A nanobody against a putative Fis-like DNA-binding protein

The target is a putative Fis-like DNA-binding protein from bacteria, or possibly one domain of it: MTAESRMLTRDRDIDMPLPSTPDDSGRLCEHVRLAVDQYLRALDGYVANGLYEMVIQEVERPMLEAVLIYCGHNQSKAAQVLGMSRSTLRKKMSQHGLA

The starting nanobody, numbered sequentially along its chain, is: EVQLVESGGGLVQAGGSLRLSCAASGFRVRDYTMYWYRQAPGKEREWVAAILSTGITGYADSVKGRFTISRDNSKNTVYLQMNSLKPEDTAVYYCNVYIKPFGLPGEHYWGQGTQVTVSS

Folding the sequences together gives this model.
Amino acid sequence: MTAESRMLTRDRDIDMPLPSTPDDSGRLCEHVRLAVDQYLRALDGYVANGLYEMVIQEVERPMLEAVLIYCGHNQSKAAQVLGMSRSTLRKKMSQHGLA
Amino acid sequence: EVQLVESGGGLVQAGGSLRLSCAASGFRVRDYTMYWYRQAPGKEREWVAAILSTGITGYADSVKGRFTISRDNSKNTVYLQMNSLKPEDTAVYYCNVYIKPFGLPGEHYWGQGTQVTVSS
């Protein structure tokens, strides 16, 4: 039973508005699947290349951005939250235009 | 085309307040992280505040507790409320967004800036 399947259970019976598809709107894996499906359909039979890196970059930037903003752009604190070295974070920030 | 237009700058006495506006066109502010930066004479541009698409905000330590970033999605506008202003807040303030379509290079877009001058 995946985490997405469990999110469809009644254990989310709390007093808040439900989205139209609550588990789909909140699940990272479903957003990634939708993006990949749309990309593959747009290929219309052409050969795909670079998809792995493209998807990783699409996920990586918003994750880094959110953590940096949470940490007030303190790179040492952000690196700790992300579980990576400060030098690795700085390299990724440069790659994503997050200086 | 993407455009950002800042306004609301001016001359104000220390301890005073100003509200900056950034009117955006060509994209919806609700879908992106919106940034305020500032640049004082002879200094590098520095990050001031940001608001994520989710509405979560963050601030540089130097402005935390004094500045508030907000947005009005219906007006496609981002604001910076600046209270308890100090002479060191004197700078040109810039609005910024980074837009990256899937599978394409991303670009930073900047406004022209609005001058804030805080006198003692």
């Amino acid at each position: 039973m995946t985490a997405e399947s469990r999110m469809l259970t009644r254990d989310r019976d709390i007093d808040m508005p439900l989205p139209s598809t609550p588990d789909d709107s909140g699940r990272l894996c479903e957003h990634v699947r939708l993006a990949v499906d749309q990309y593959l359909r747009a290929l219309d039979g052409y050969v795909a290349n670079g998809l792995y890196e493209m998807v990783i970059q699409e996920v990586e930037r918003p994750m880094l951005e959110a953590v940096l903003i949470y940490c007030g752009h303190n790179q040492s604190k952000a690196a700790q939250v992300l579980g990576m070295s400060r030098s690795t974070l700085r390299k990724k920030m440069s790659q994503h235009g997050l200086a | 085309e993407v455009q950002l237009v800042e306004s609301g700058g001016g001359l104000v006495q220390a301890g005073g307040s100003l509200r900056l506006s950034c009117a955006a066109s060509g994209f919806r502010v609700r879908d992106y992280t919106m940034y305020w930066y500032r640049q004082a004479p002879g200094k590098e541009r520095e990050w001031v505040a940001a608001i994520l698409s989710t509405g979560i905000t963050g601030y540089a330590d130097s402005v935390k507790g004094r500045f508030t970033i907000s947005r009005d999605n219906s007006k496609n506008t981002v604001y910076l409320q600046m209270n308890s202003l100090k002479p060191e807040d004197t700078a040109v303030y810039y609005c910024n967004v980074y837009i990256k379509p899937f599978g394409l290079p991303g670009e930073h877009y900047w406004g022209q800036g609005t001058q804030v001058t805080v006198s003692s």

All structures and binding outcomes here come from computer prediction, and none has been measured.

The first mutant, Ala50Met in the binder's CDR2, is expected to hurt. In the parent, the best design so far, Ala50 rests against the target's Ile69. With methionine the complex has no reliable placement, perhaps because the longer side chain cannot fit where a methyl group did.

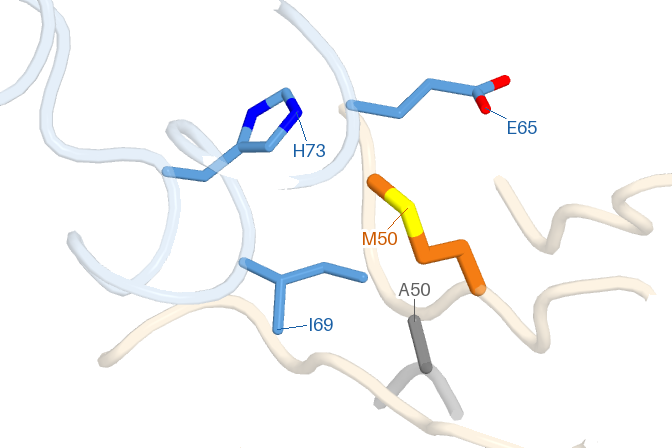
Ala50Met near the target's Glu65, Ile69 and His73, with the old side chain gray, the new one orange and target residues blue. Throughout, dashed lines are the polar contacts of just the one model drawn; the text goes by what most predictions agree on, which may be fewer bonds.

Combining Ala50Gly, Tyr98Ser and Gly103Ser has a negative predicted effect. Glycine removes the methyl that meets the target's Ile69, and Ser98 in CDR3 lacks the ring that lies against the target's Arg61. Gly103 only grazes the target's Met54. Lost packing is a plausible cause, but the mutant's position is uncertain and the mutations cannot be judged separately.

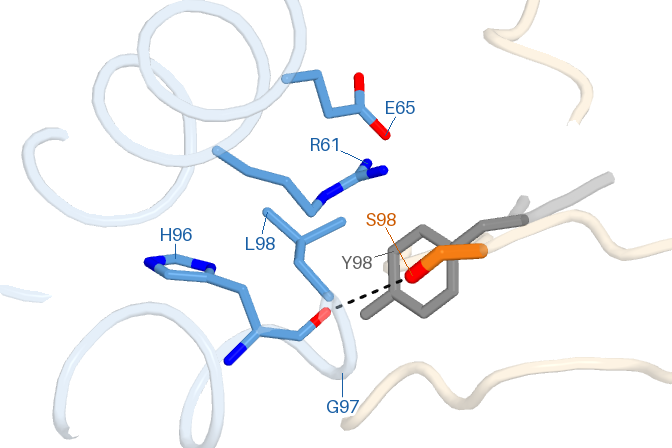
Tyr98Ser near the target's Arg61, Glu65 and His96.

With Lys100Pro, Phe102Gly and Pro105Gly, all in CDR3, the nanobody is expected to be a weaker binder. The parent's Lys100 forms a salt bridge with the target's Glu58, and Phe102 packs against the target's Tyr39, Met54 and Glu58; Pro105 has no lasting contact. No convincing complex emerges. Removing the charge and the ring may matter, as may reshaping the loop with proline and glycine.

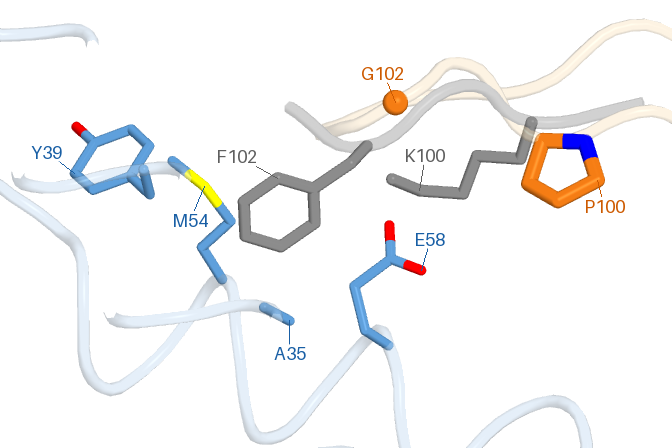
Phe102Gly and Lys100Pro, overlaid on the parent's pose, near the target's Tyr39, Met54 and Glu58.

Thr33Tyr in CDR1 together with Gly58Leu in CDR2 is expected to hurt. Thr33 nestles against the target's Glu65 and hydrogen-bonds to it, while Gly58 just brushes the target's Ile69. Both replacements add bulk and could crowd this helix, although the docking is too doubtful to show it.

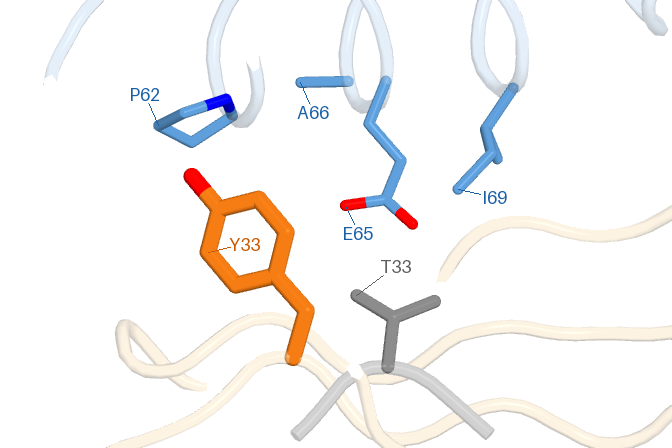
Thr33Tyr near the target's Glu65, Ala66 and Ile69.

For Thr33Ile with Lys100Arg, the predicted effect is negative. Isoleucine has no hydroxyl to offer the target's Glu65. Arginine keeps the charge that pairs with the target's Glu58, but alters its reach and shape. Either could explain why the mutant finds no clear binding position.

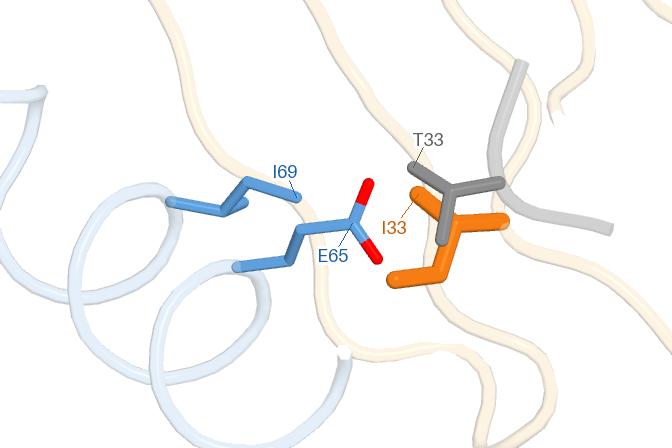
Thr33Ile near the target's Glu65 and Ile69.

A mutant carrying Tyr35Lys, Tyr98Asn and Gly103Ser is expected to bind more weakly. The binder's Tyr35, in CDR1, packs against the target's Glu65 and hydrogen-bonds to it. Lysine could in principle pair with that acid, but the ring against the target's Arg61 disappears too. Without a dependable structure, the cause stays open.

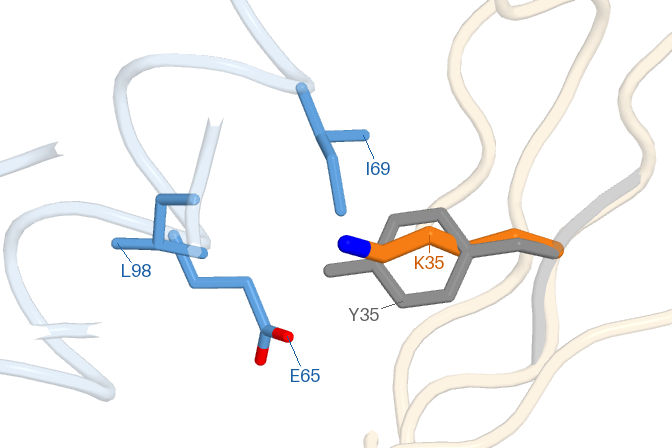
Tyr35Lys, overlaid on the parent's pose, near the target's Glu65, Ile69 and Leu98.

Leu52Asn, Ile56Val and Gly103Trp together are expected to help. Where Gly103 hardly reached the target, tryptophan spreads across its Ala35, Tyr39, Met54 and Val55. The nanobody shifts, and its Phe102 leaves the target's Tyr39 and Met54 for Ala35. In CDR2, Asn52 gives up leucine's packing on the target's Ala66 and Ile69, keeping only a light touch on Ile69, which Val56 now also skims. Covering a largely hydrophobic patch with a broad ring is the likeliest source of the gain, though it is not tested alone. This mutant becomes the parent.

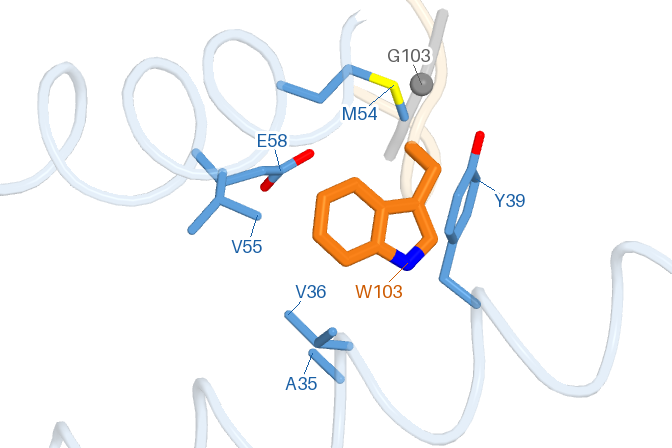
Gly103Trp near the target's Ala35, Tyr39, Met54 and Val55.

The predicted effect of Val56Pro with Tyr98Asp is strongly negative, and no trustworthy complex forms. Val56 has little contact to lose, but proline may distort CDR2. Aspartate might seem a natural partner for the target's Arg61, yet it is short and cannot supply tyrosine's flat packing surface.

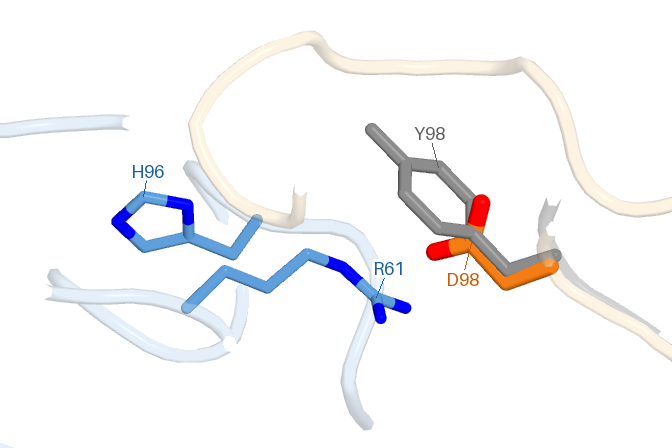
Tyr98Asp, overlaid on the parent's pose, near the target's Arg61 and His96.

Tyr35Phe, Ala50Glu and Tyr59Glu are together expected to hurt badly. Phenylalanine loses the hydrogen bond to the target's Glu65, and Glu59 replaces a CDR2 ring that only skims the target's Gly72. Glu50 would bring a charge against the target's hydrophobic Ile69, near acidic Glu65. That looks costly, but the mutant's placement is too uncertain to tell.

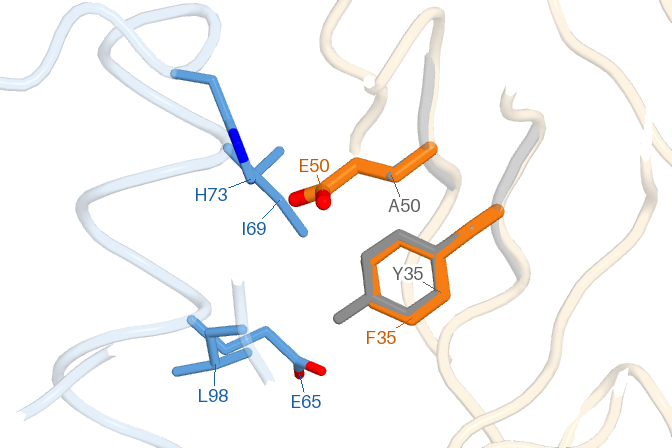
Tyr35Phe and Ala50Glu, overlaid on the parent's pose, near the target's Glu65, Ile69 and His73.

His108Asn, in CDR3, is expected to make little difference. Asparagine keeps histidine's hydrogen bond to the backbone of the target's Gly97, so either polar side chain seems to serve. The nanobody moves and its framework Tyr37 meets the target's Ala99, with no net benefit. The parent stays.

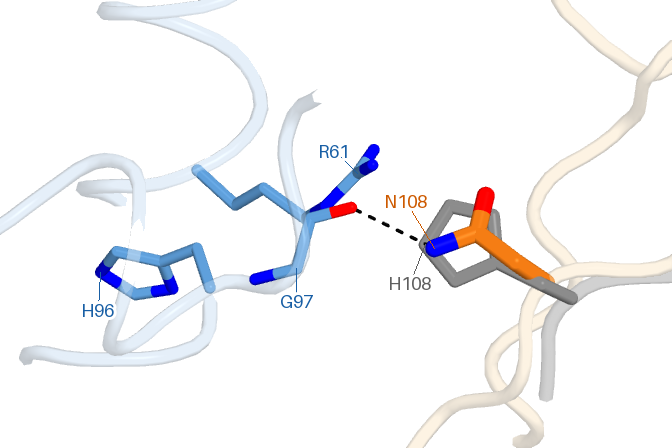
His108Asn near the target's Arg61, His96 and Gly97.

Ala50Val, Tyr98Arg and Lys100Phe give what is expected to be a much weaker binder, with no settled docking. Valine adds bulk at the target's Ile69, arginine would face the like charge of the target's Arg61, and phenylalanine cannot form the salt bridge to the target's Glu58. Any of these could contribute.

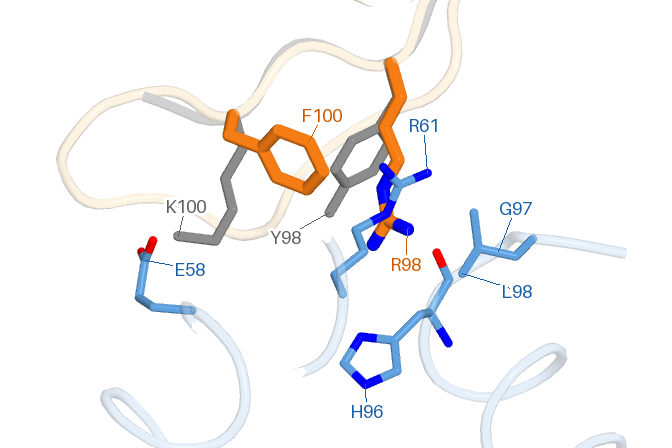
Lys100Phe and Tyr98Arg, overlaid on the parent's pose, near the target's Glu58 and Arg61.

Phe102Asn has a positive predicted effect. Phenylalanine's packing on the target's Ala35 gives way to a faint contact with the target's Glu58, and the backbone of the binder's Trp103 gains a hydrogen bond to that glutamate. With tryptophan covering the hydrophobic patch, the neighboring ring seems dispensable, and a smaller residue may let the loop settle better. The mutation is carried forward.

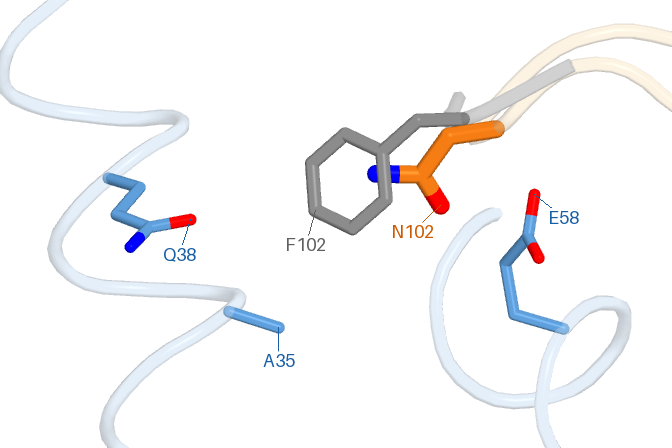
Phe102Asn near the target's Ala35, Gln38 and Glu58.

Tyr59Phe with His108Asn leaves predicted binding about the same and is not kept. Phe59 grazes the target's Gly72 as tyrosine does, suggesting that the hydroxyl adds little, and Asn108 preserves the bond to the target's Gly97.

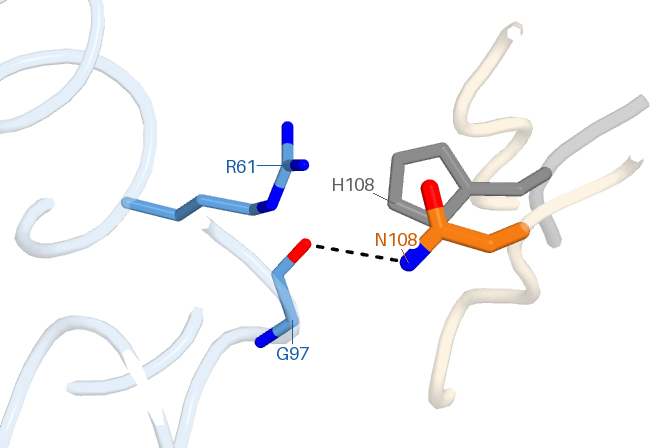
His108Asn near the target's Arg61 and Gly97.

His108Asn alone, now in the parent containing Asn102, has a neutral predicted effect. The hydrogen bond to the target's Gly97 backbone again survives the exchange, and the parent is unchanged.

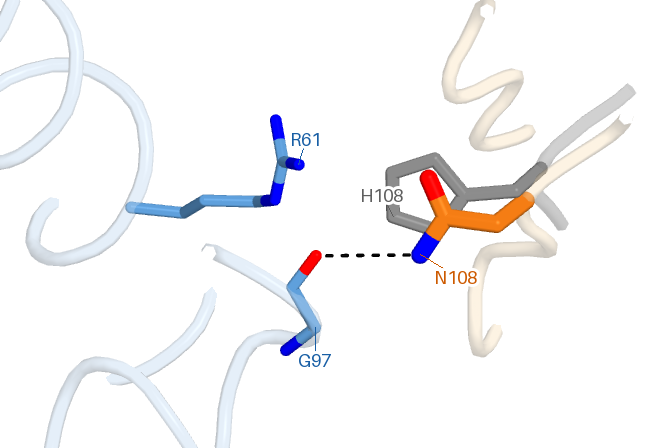
His108Asn beside the target's Arg61 and Gly97.

Pairing Tyr35Asn with His108Asn is expected to help, and both pass into the new parent. Since His108Asn alone is neutral in this background, the gain appears to come from Tyr35Asn. Asn108 still bonds to the target's Gly97, but Asn35 loses tyrosine's hydrogen bond and packing with the target's Glu65 and makes no stable contact in return. The contacts do not explain the improvement.

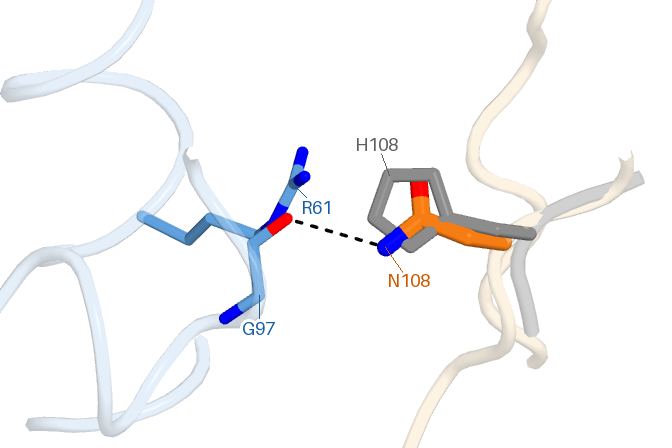
His108Asn with the target's Arg61 and Gly97.

Gly58Phe with Tyr59Ile is expected to hurt severely. Phe58 turns a slight touch on the target's Ile69 into packing against Ile69 and Tyr70, while Ile59 loses the marginal contact with the target's Gly72. Meanwhile, the binder's Thr33 loses both its hydrogen bond and its packing with the target's Glu65. The added bulk may prop the nanobody away from the helix, gaining one contact at the price of a more valuable one.

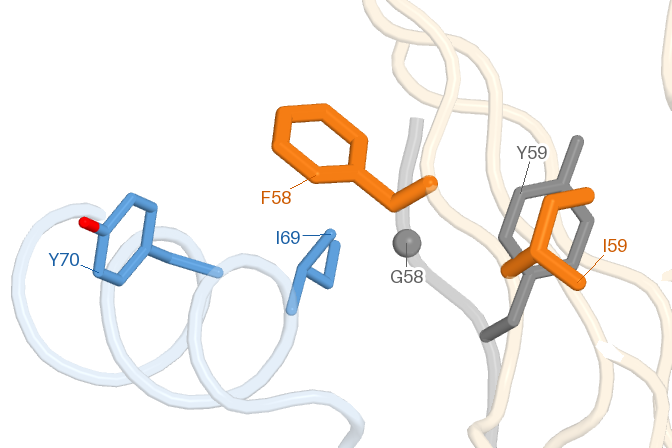
Gly58Phe and Tyr59Ile near the target's Ile69 and Tyr70.

The best design overall carries Tyr35Asn, Leu52Asn, Ile56Val, Phe102Asn, Gly103Trp and His108Asn. It has a confidently modelled interface and is expected to be a far stronger binder than the start: EVQLVESGGGLVQAGGSLRLSCAASGFRVRDYTMNWYRQAPGKEREWVAAINSTGVTGYADSVKGRFTISRDNSKNTVYLQMNSLKPEDTAVYYCNVYIKPNWLPGENYWGQGTQVTVSS

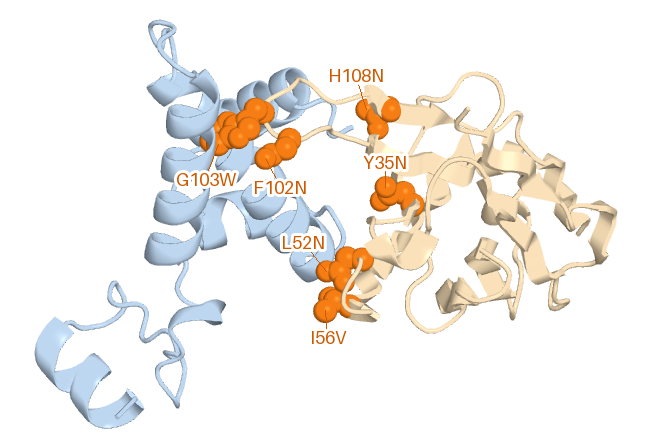
The final complex, with the target pale blue, the binder pale orange and side chains that differ from the start shown as orange spheres.

Against this target, the predictions favor a large aromatic at binder position 103. Tryptophan there covers the helical patch of Ala35, Tyr39, Leu51, Met54 and Val55, and also packs on the target's Glu58 and bonds to it through its backbone. Beside it, asparagine is preferred to phenylalanine at 102. The target's charged residues are met by the binder's Lys100 at Glu58, Tyr98 at Arg61 and Thr33 at Glu65. Every mutant replacing one of these three fares worse, though always with other mutations present.

The binder's small Ala50 suits the target's Ile69, while framework Trp47 packs on the target's Ile69, Gly72 and His73, and framework Tyr37 on its Ala99. Position 108 accepts histidine or asparagine for the hydrogen bond to the target's Gly97, and position 35 does better with asparagine than with tyrosine. The predictions argue against extra bulk at binder positions 33, 50 and 58, and against giving up the salt bridge at 100, the ring at 98 or the hydroxyl at 33.